Substitutions in a minibinder against CoxG

The target was carbon monoxide dehydrogenase subunit G (CoxG).

Target sequence: MELNDEIVINAPQDRVYAALNDPEVLKQCIPGCEELIKHSDTELEAKVVLKIGPVKARFSGNVVLDQSGAPDTFSLTGQGNGGAAGHAKGGADVSLIADGDTTVLRYAAKAEIGGKLAQLGSRLIQSTAKKLAAKFFKSFAEVVNEDASVQA

Starting minibinder: SESRRRFFELSPRERARIFRRIMEEMLEIFKEEVLKVVREGRSPEIVRALTPFFYFILLIPLLIAYFVTSNN

Co-folded model of the target and the binder:
Amino acid sequence: MELNDEIVINAPQDRVYAALNDPEVLKQCIPGCEELIKHSDTELEAKVVLKIGPVKARFSGNVVLDQSGAPDTFSLTGQGNGGAAGHAKGGADVSLIADGDTTVLRYAAKAEIGGKLAQLGSRLIQSTAKKLAAKFFKSFAEVVNEDASVQA
Amino acid sequence: SESRRRFFELSPRERARIFRRIMEEMLEIFKEEVLKVVREGRSPEIVRALTPFFYFILLIPLLIAYFVTSNN
């Protein structure tokens, strides 16, 4: 499965900068995250439990951040393990391109699933996953490009 | 009255709440798709096998968004 998109961020590139920071803040971003461990400046490990309707699913995984091309590029590689249910691997390459007072973010992501049952349903699930990833970036672009309302 | 601040002026925790809200919205859509599969007589084992893949895919854009906004 492949995902490609480009968004404009209304901020100069020196404000748009890849770093692996406070894992407690990142843990708050991830629904169902029970553990998030920063093993180094470039490696995270997570354990997540999701309750989806009548189903409870567990996911563990790791991601490695490659910042060798900072501040212009970075990449993610990672894998996830759902036990006997299946596994996933993939990553993303990200480019940040300065355009005056704005930044263009381009990404190319790939993901693969394995496991017997996951492969049986993969076509429908890949279509849905692509739509959800695109909706995430649309919402992200709207939020970063609009004035945020914060109640006092 | 409500003050207006740009996203990059928010604290890291305020930004995390926004990202969490977006993730929760995506998971609600995924939950509805899962319920369709269950109602069509597909077994919970298929749902359990596919959920890690969905979540792994959603984590990619979240991590990109988090990383590019964590510079302060």
């Amino acid at each position: 499965m492949e995902l490609n998109d480009e968004i404009v961020i209304n901020a100069p590139q020196d404000r748009v900068y890849a770093a692996l920071n406070d894992p407690e803040v990142l843990k708050q971003c991830i629904p169902g995250c029970e553990e998030l461990i920063k093993h180094s400046d470039t490696e995270l490990e997570a354990k997540v439990v999701l309750k989806i309707g009548p189903v409870k699913a567990r996911f563990s995984g790791n991601v490695v951040l490659d910042q060798s091309g900072a501040p212009d590029t970075f990449s993610l590689t990672g894998q996830g393990n759902g036990g006997a249910a299946g596994h996933a691997k993939g990553g993303a390459d990200v480019s940040l391109i300065a355009d005056g007072d704005t930044t263009v973010l381009r990404y190319a992501a790939k993901a693969e699933i394995g496991g017997k049952l996951a492969q049986l349903g993969s076509r429908l699930i890949q279509s849905t996953a692509k739509k959800l990833a695109a909706k995430f970036f649309k919402s992200f672009a709207e939020v970063v490009n609009e004035d945020a309302s914060v109640q006092a | 009255s409500e003050s207006r601040r740009r996203f990059f002026e928010l604290s890291p925790r305020e930004r995390a709440r926004i990202f969490r809200r977006i993730m929760e919205e995506m998971l609600e859509i995924f939950k509805e798709e899962v319920l369709k599969v269950v109602r069509e007589g597909r077994s919970p084992e298929i749902v359990r096998a596919l959920t890690p893949f969905f979540y792994f895919i959603l984590l990619i854009p979240l991590l990109i968004a988090y990383f590019v906004t964590s510079n302060n």

Every structure and every statement about binding here came from computation, not measurement.

The first candidate carried V68->T in the binder's second helix, where valine lay against target F74, L105 and F140 and made a backbone hydrogen bond with Y17. The substitution was predicted to be neutral. Threonine touched target L96 and L105 without that bond, and its similar size may have made it an adequate stand-in. The starting design remained the parent sequence, since only improvements were carried forward.

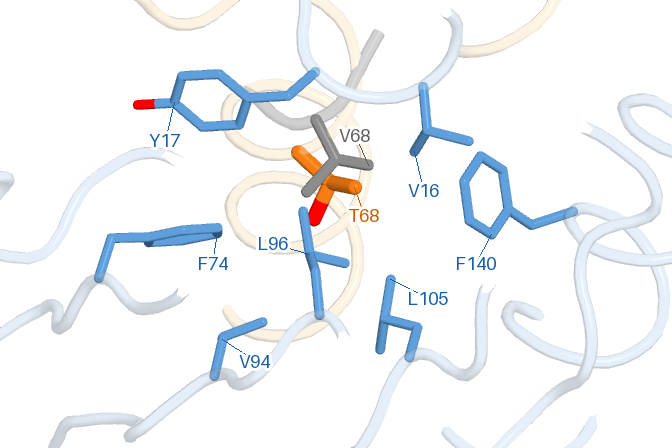
V68->T, with the old side chain gray, the new one orange, and target residues including F74, L96, L105 and F140 blue. Dashes in these pictures mark polar contacts in a single prediction; the text follows the consensus of the predictions, so the two can differ.

K31->E reversed a charge in the binder's first helix, beside target I52. Predicted binding was essentially unchanged. Glutamate kept that contact and hydrogen-bonded to the backbone of target G53, suggesting that the sign of the charge mattered little here.

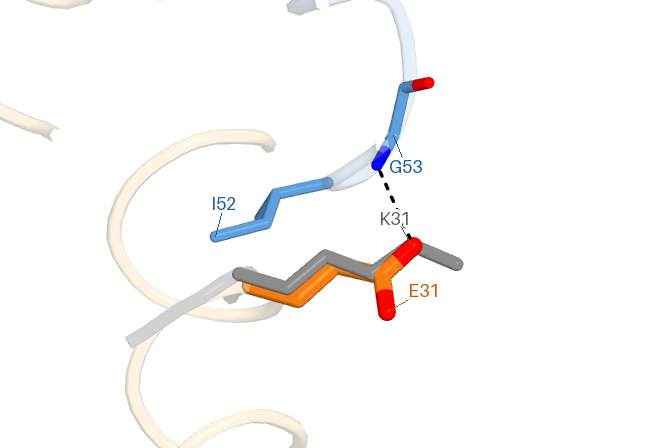
K31->E beside target I52 and G53.

F54->M replaced a second-helix ring that rested on target I125, T128, A129 and L132. This was predicted to be tolerated. Methionine lost L132 but kept the others, so a flexible hydrophobic chain apparently covered this target helix well enough.

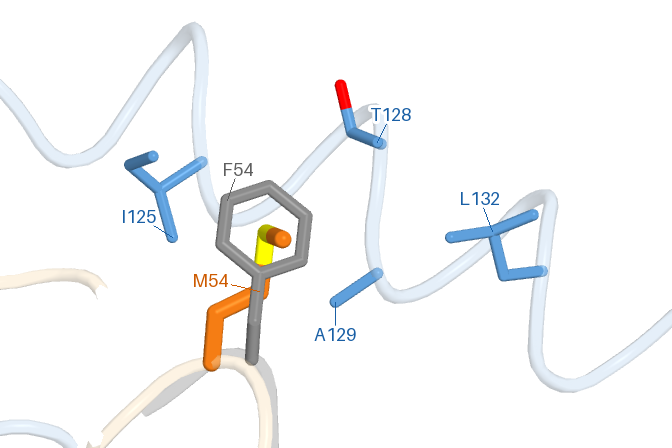
F54->M with target I125, T128, A129 and L132.

R20->W removed a first-helix arginine that touched target Q28, C29 and P31 and donated a hydrogen bond to the Q28 backbone. The candidate was predicted to bind about as well as the parent sequence. Tryptophan gave up the bond but stayed against C29 and P31, where its broad ring perhaps compensated.

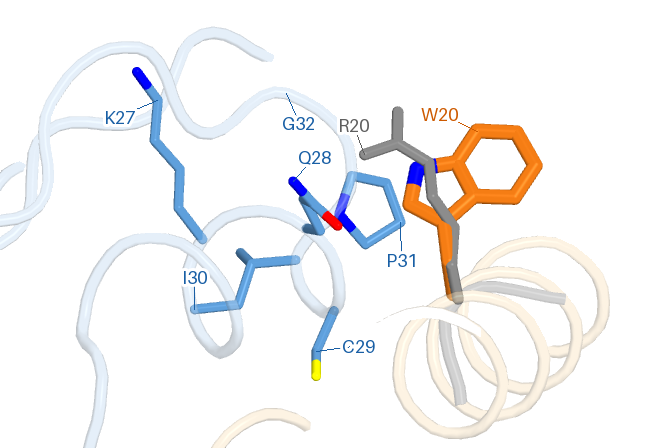
R20->W near target Q28, C29 and P31.

In the second helix, L50->F enlarged a leucine that met target G121 and I125. The predicted effect was neutral. Phenylalanine contacted target L117 instead, seemingly trading one nonpolar patch for another.

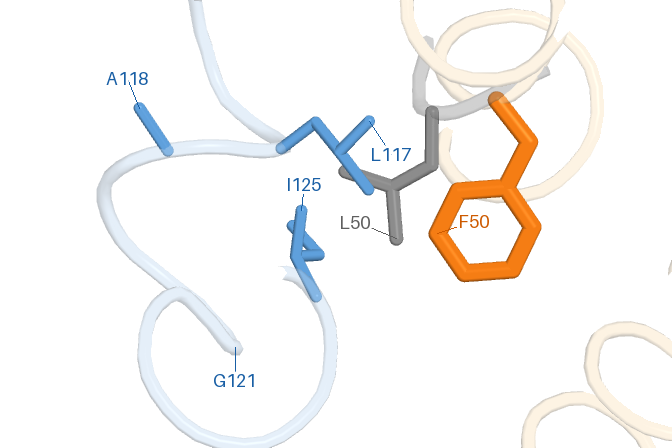
L50->F among target L117, G121 and I125.

I22->R put a charge in the first helix, where isoleucine leaned on target F136 and S139. It was predicted to be tolerated. Arginine still touched F136 and hydrogen-bonded to S139, plausibly because its hydrocarbon stem and polar tip suited this mixed surface.

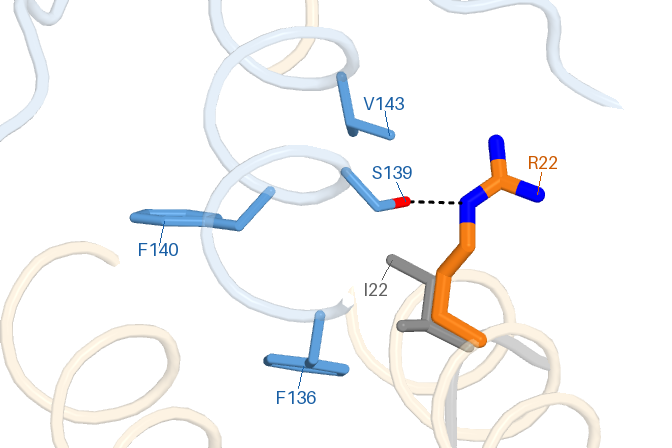
I22->R next to target F136 and S139.

R5->V altered the binder's N-terminal loop, where arginine contacted target V150 and shared a backbone hydrogen bond with A148. Predicted binding was neither stronger nor weaker. Valine preserved both interactions, which probably did not depend on a long, charged side chain.

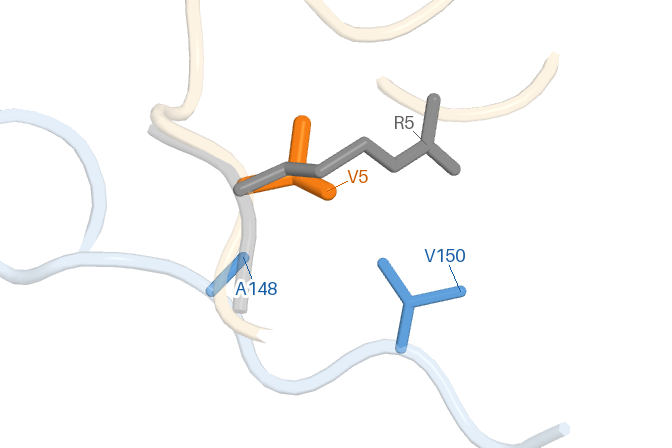
R5->V alongside target A148 and V150.

L63->F changed a second-helix leucine seated against target L26 and V63. The substitution was predicted to be neutral. The ring kept these neighbors and reached target I30, so there appeared to be room for it, although the added contact brought no evident advantage.

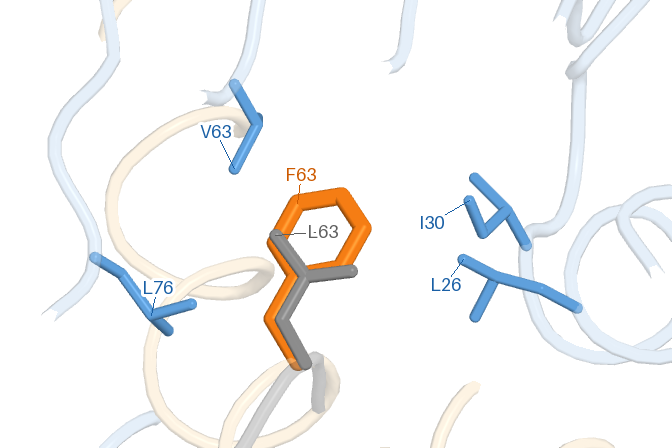
L63->F with target L26, I30 and V63.

P61->F replaced a proline within the second helix that faced target A133, F136 and F137. This was predicted to stabilize the complex, and the candidate became the parent sequence. Phenylalanine retained those contacts and extended to target L3 and L132, probably filling hydrophobic space that proline left open. Proline also lacks the amide hydrogen used in helical hydrogen bonds, so its removal may have helped the helix itself. This candidate could not separate the two explanations.

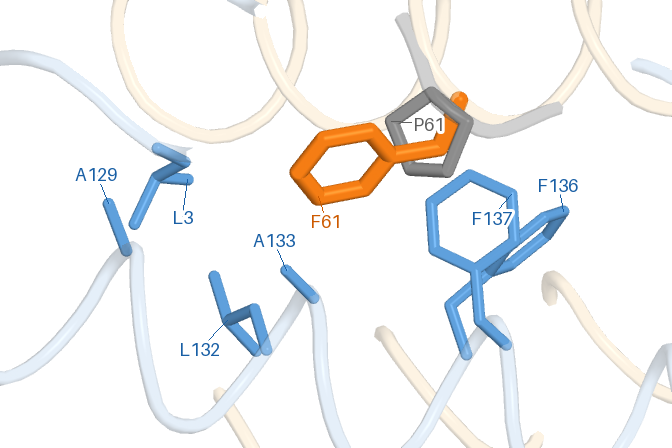
P61->F amid target L3, L132, A133, F136 and F137.

V68->T was then made with binder F61 in place, where valine touched target F74, L96, L105 and F140. It was again predicted to be neutral. Threonine contacted target V16 and L105, and its valine-like shape may once more have offset the cost of a hydroxyl in nonpolar surroundings.

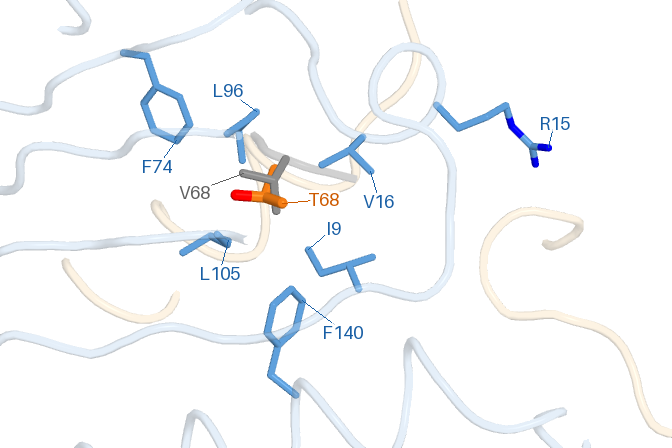
V68->T near target V16, F74, L96, L105 and F140.

R48->K exchanged basic residues at a second-helix position adjoining target V55. Predicted binding held steady. Lysine made the same contact, as might be expected of another long, positively charged side chain.

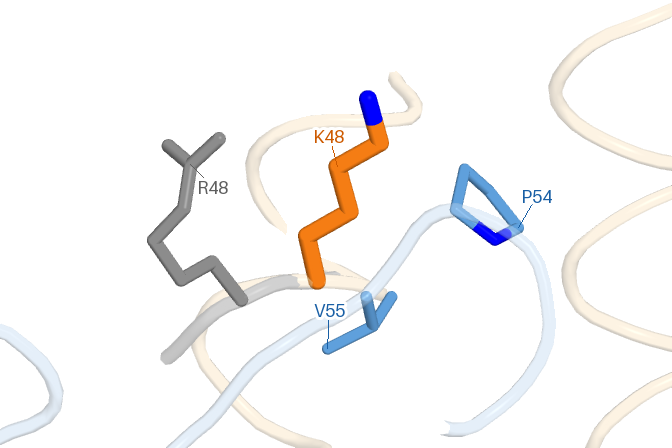
R48->K beside target P54 and V55.

I29->Q introduced an amide into the first helix, where isoleucine lay along target K135. The change was predicted to be tolerated. Glutamine maintained the contact and added a hydrogen bond to that lysine, which may have gained little because water competes for the same groups.

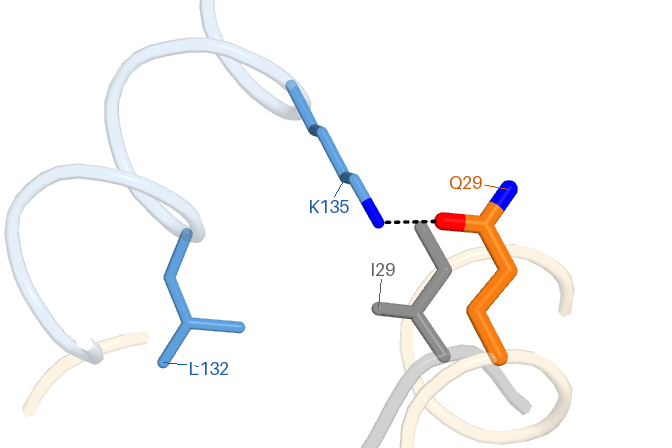
I29->Q with target L132 and K135.

A49->E lengthened a residue early in the second helix, next to target A85 and L117. The candidate was predicted to bind much like the parent sequence. Glutamate kept both neighbors and also touched target K116, but no salt bridge was modelled, possibly explaining why the opposite charges gave no benefit.

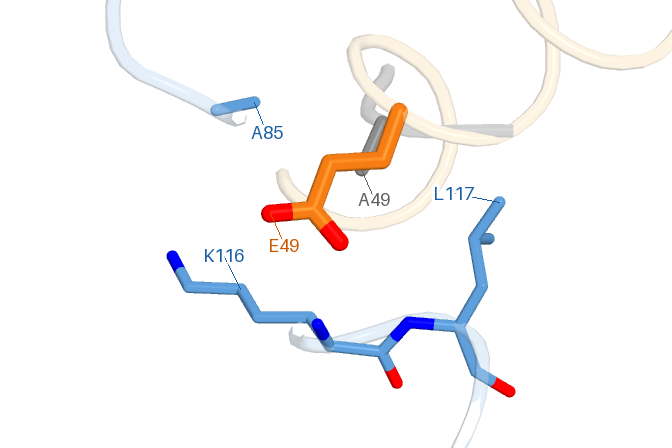
A49->E near target A85, K116 and L117.

A65->L added bulk later in the same helix, where alanine sat against target F136 and F140. This was predicted to be severely damaging, and alanine was retained. Leucine additionally reached target F137, but binder F61 lost target L132, binder I64 lost target Y107, and the backbone bond from binder R5 to target A148 disappeared. The likely cause was crowding: a space suited to a methyl group could not take leucine without disturbing the fit elsewhere.

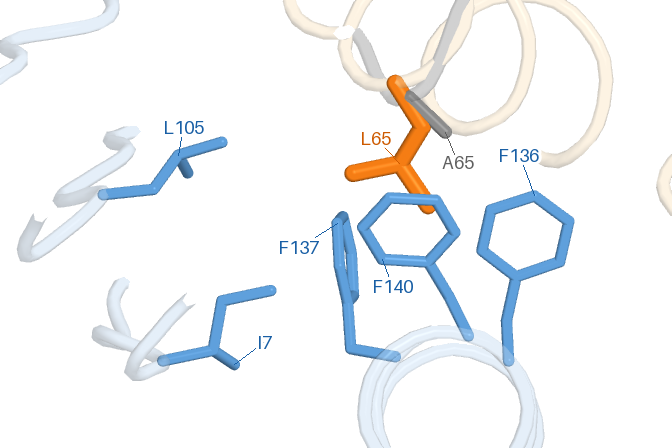
A65->L against target F136, F137 and F140.

T69->Y placed a ring at the end of the second helix, where threonine contacted target F140. Predicted binding was weaker, and the substitution was dropped. Tyrosine reached target I9 and V144 as well as F140, while binder R4 lost touch with target D147. Since target I9 and V144 also supported binder F8, the ring may have intruded on the seat of the N-terminal loop, though the contacts did not settle this.

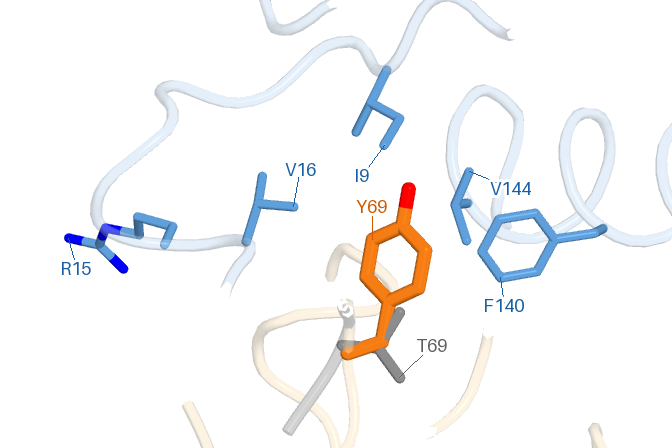
T69->Y among target I9, F140 and V144.

R20->Y returned to the first-helix arginine that bonded to the backbone of target Q28 and rested on C29 and P31. It was predicted to be neutral. Tyrosine lost the bond and lay across target C29, I30 and P31. As with tryptophan, aromatic packing seemed a fair exchange for the polar interaction.

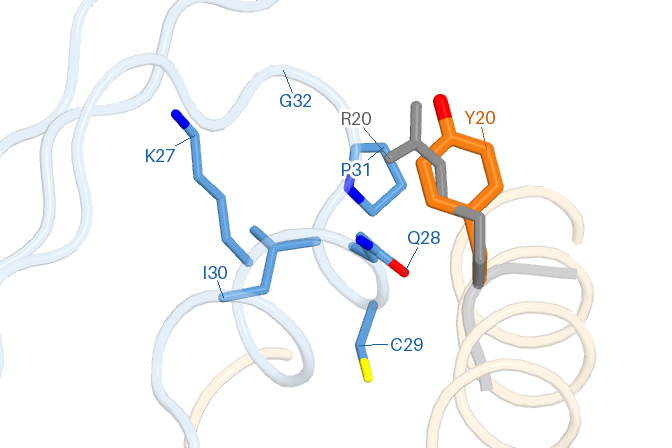
R20->Y alongside target Q28, C29, I30 and P31.

F30->I put a smaller, branched side chain in the first helix, where phenylalanine touched target I52. The substitution was predicted to be beneficial and was kept. Isoleucine contacted target L132 instead. Nearby, binder E24, L27 and I29 gained contacts with target P31, L50 and L132, respectively, suggesting that removing the ring let the first helix settle more snugly.

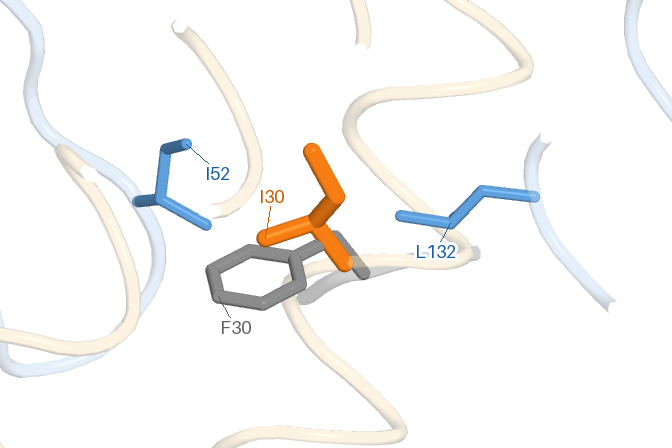
F30->I with target I52 and L132.

The best design overall therefore carried P61->F/F30->I, and it was predicted to bind far better than the starting minibinder.

Final sequence: SESRRRFFELSPRERARIFRRIMEEMLEIIKEEVLKVVREGRSPEIVRALTPFFYFILLIFLLIAYFVTSNN

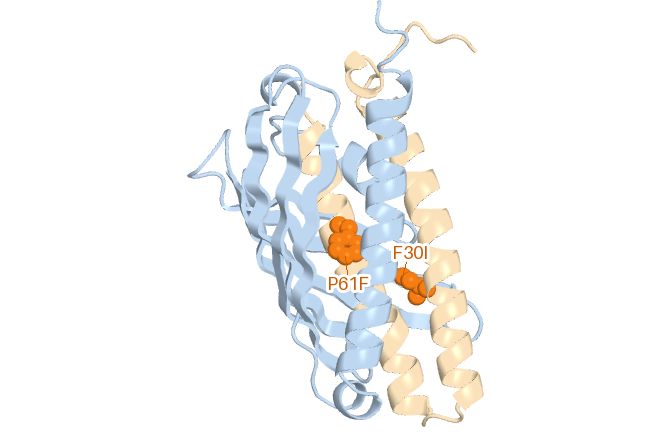
The final complex, with the target pale blue, the binder pale orange, and the side chains of binder I30 and F61 as orange spheres.

Taken together, the predictions favored a largely hydrophobic interface with side chains sized to their sites. On the binder's second helix, they favored phenylalanine over proline at 61, reaching target L3, L132, F136 and F137, and a small alanine at 65 against target F136 and F140. Binder F53, Y55, F56, I64 and F67 also made broad modelled contacts, although they were never varied. On the first helix, isoleucine was favored over phenylalanine at 30, joining binder M26 and I29 against target L132.

Binder positions 50, 54 and 63 accepted other hydrophobic residues, 68 accepted threonine, and 5, 20, 22, 29, 31, 48 and 49 took the substitutions tried with little predicted effect. Extra contacts or hydrogen bonds alone did not ensure stronger predicted binding. What the predictions argued against was added bulk at binder positions 65 and 69, both facing target F140, and above all at 65.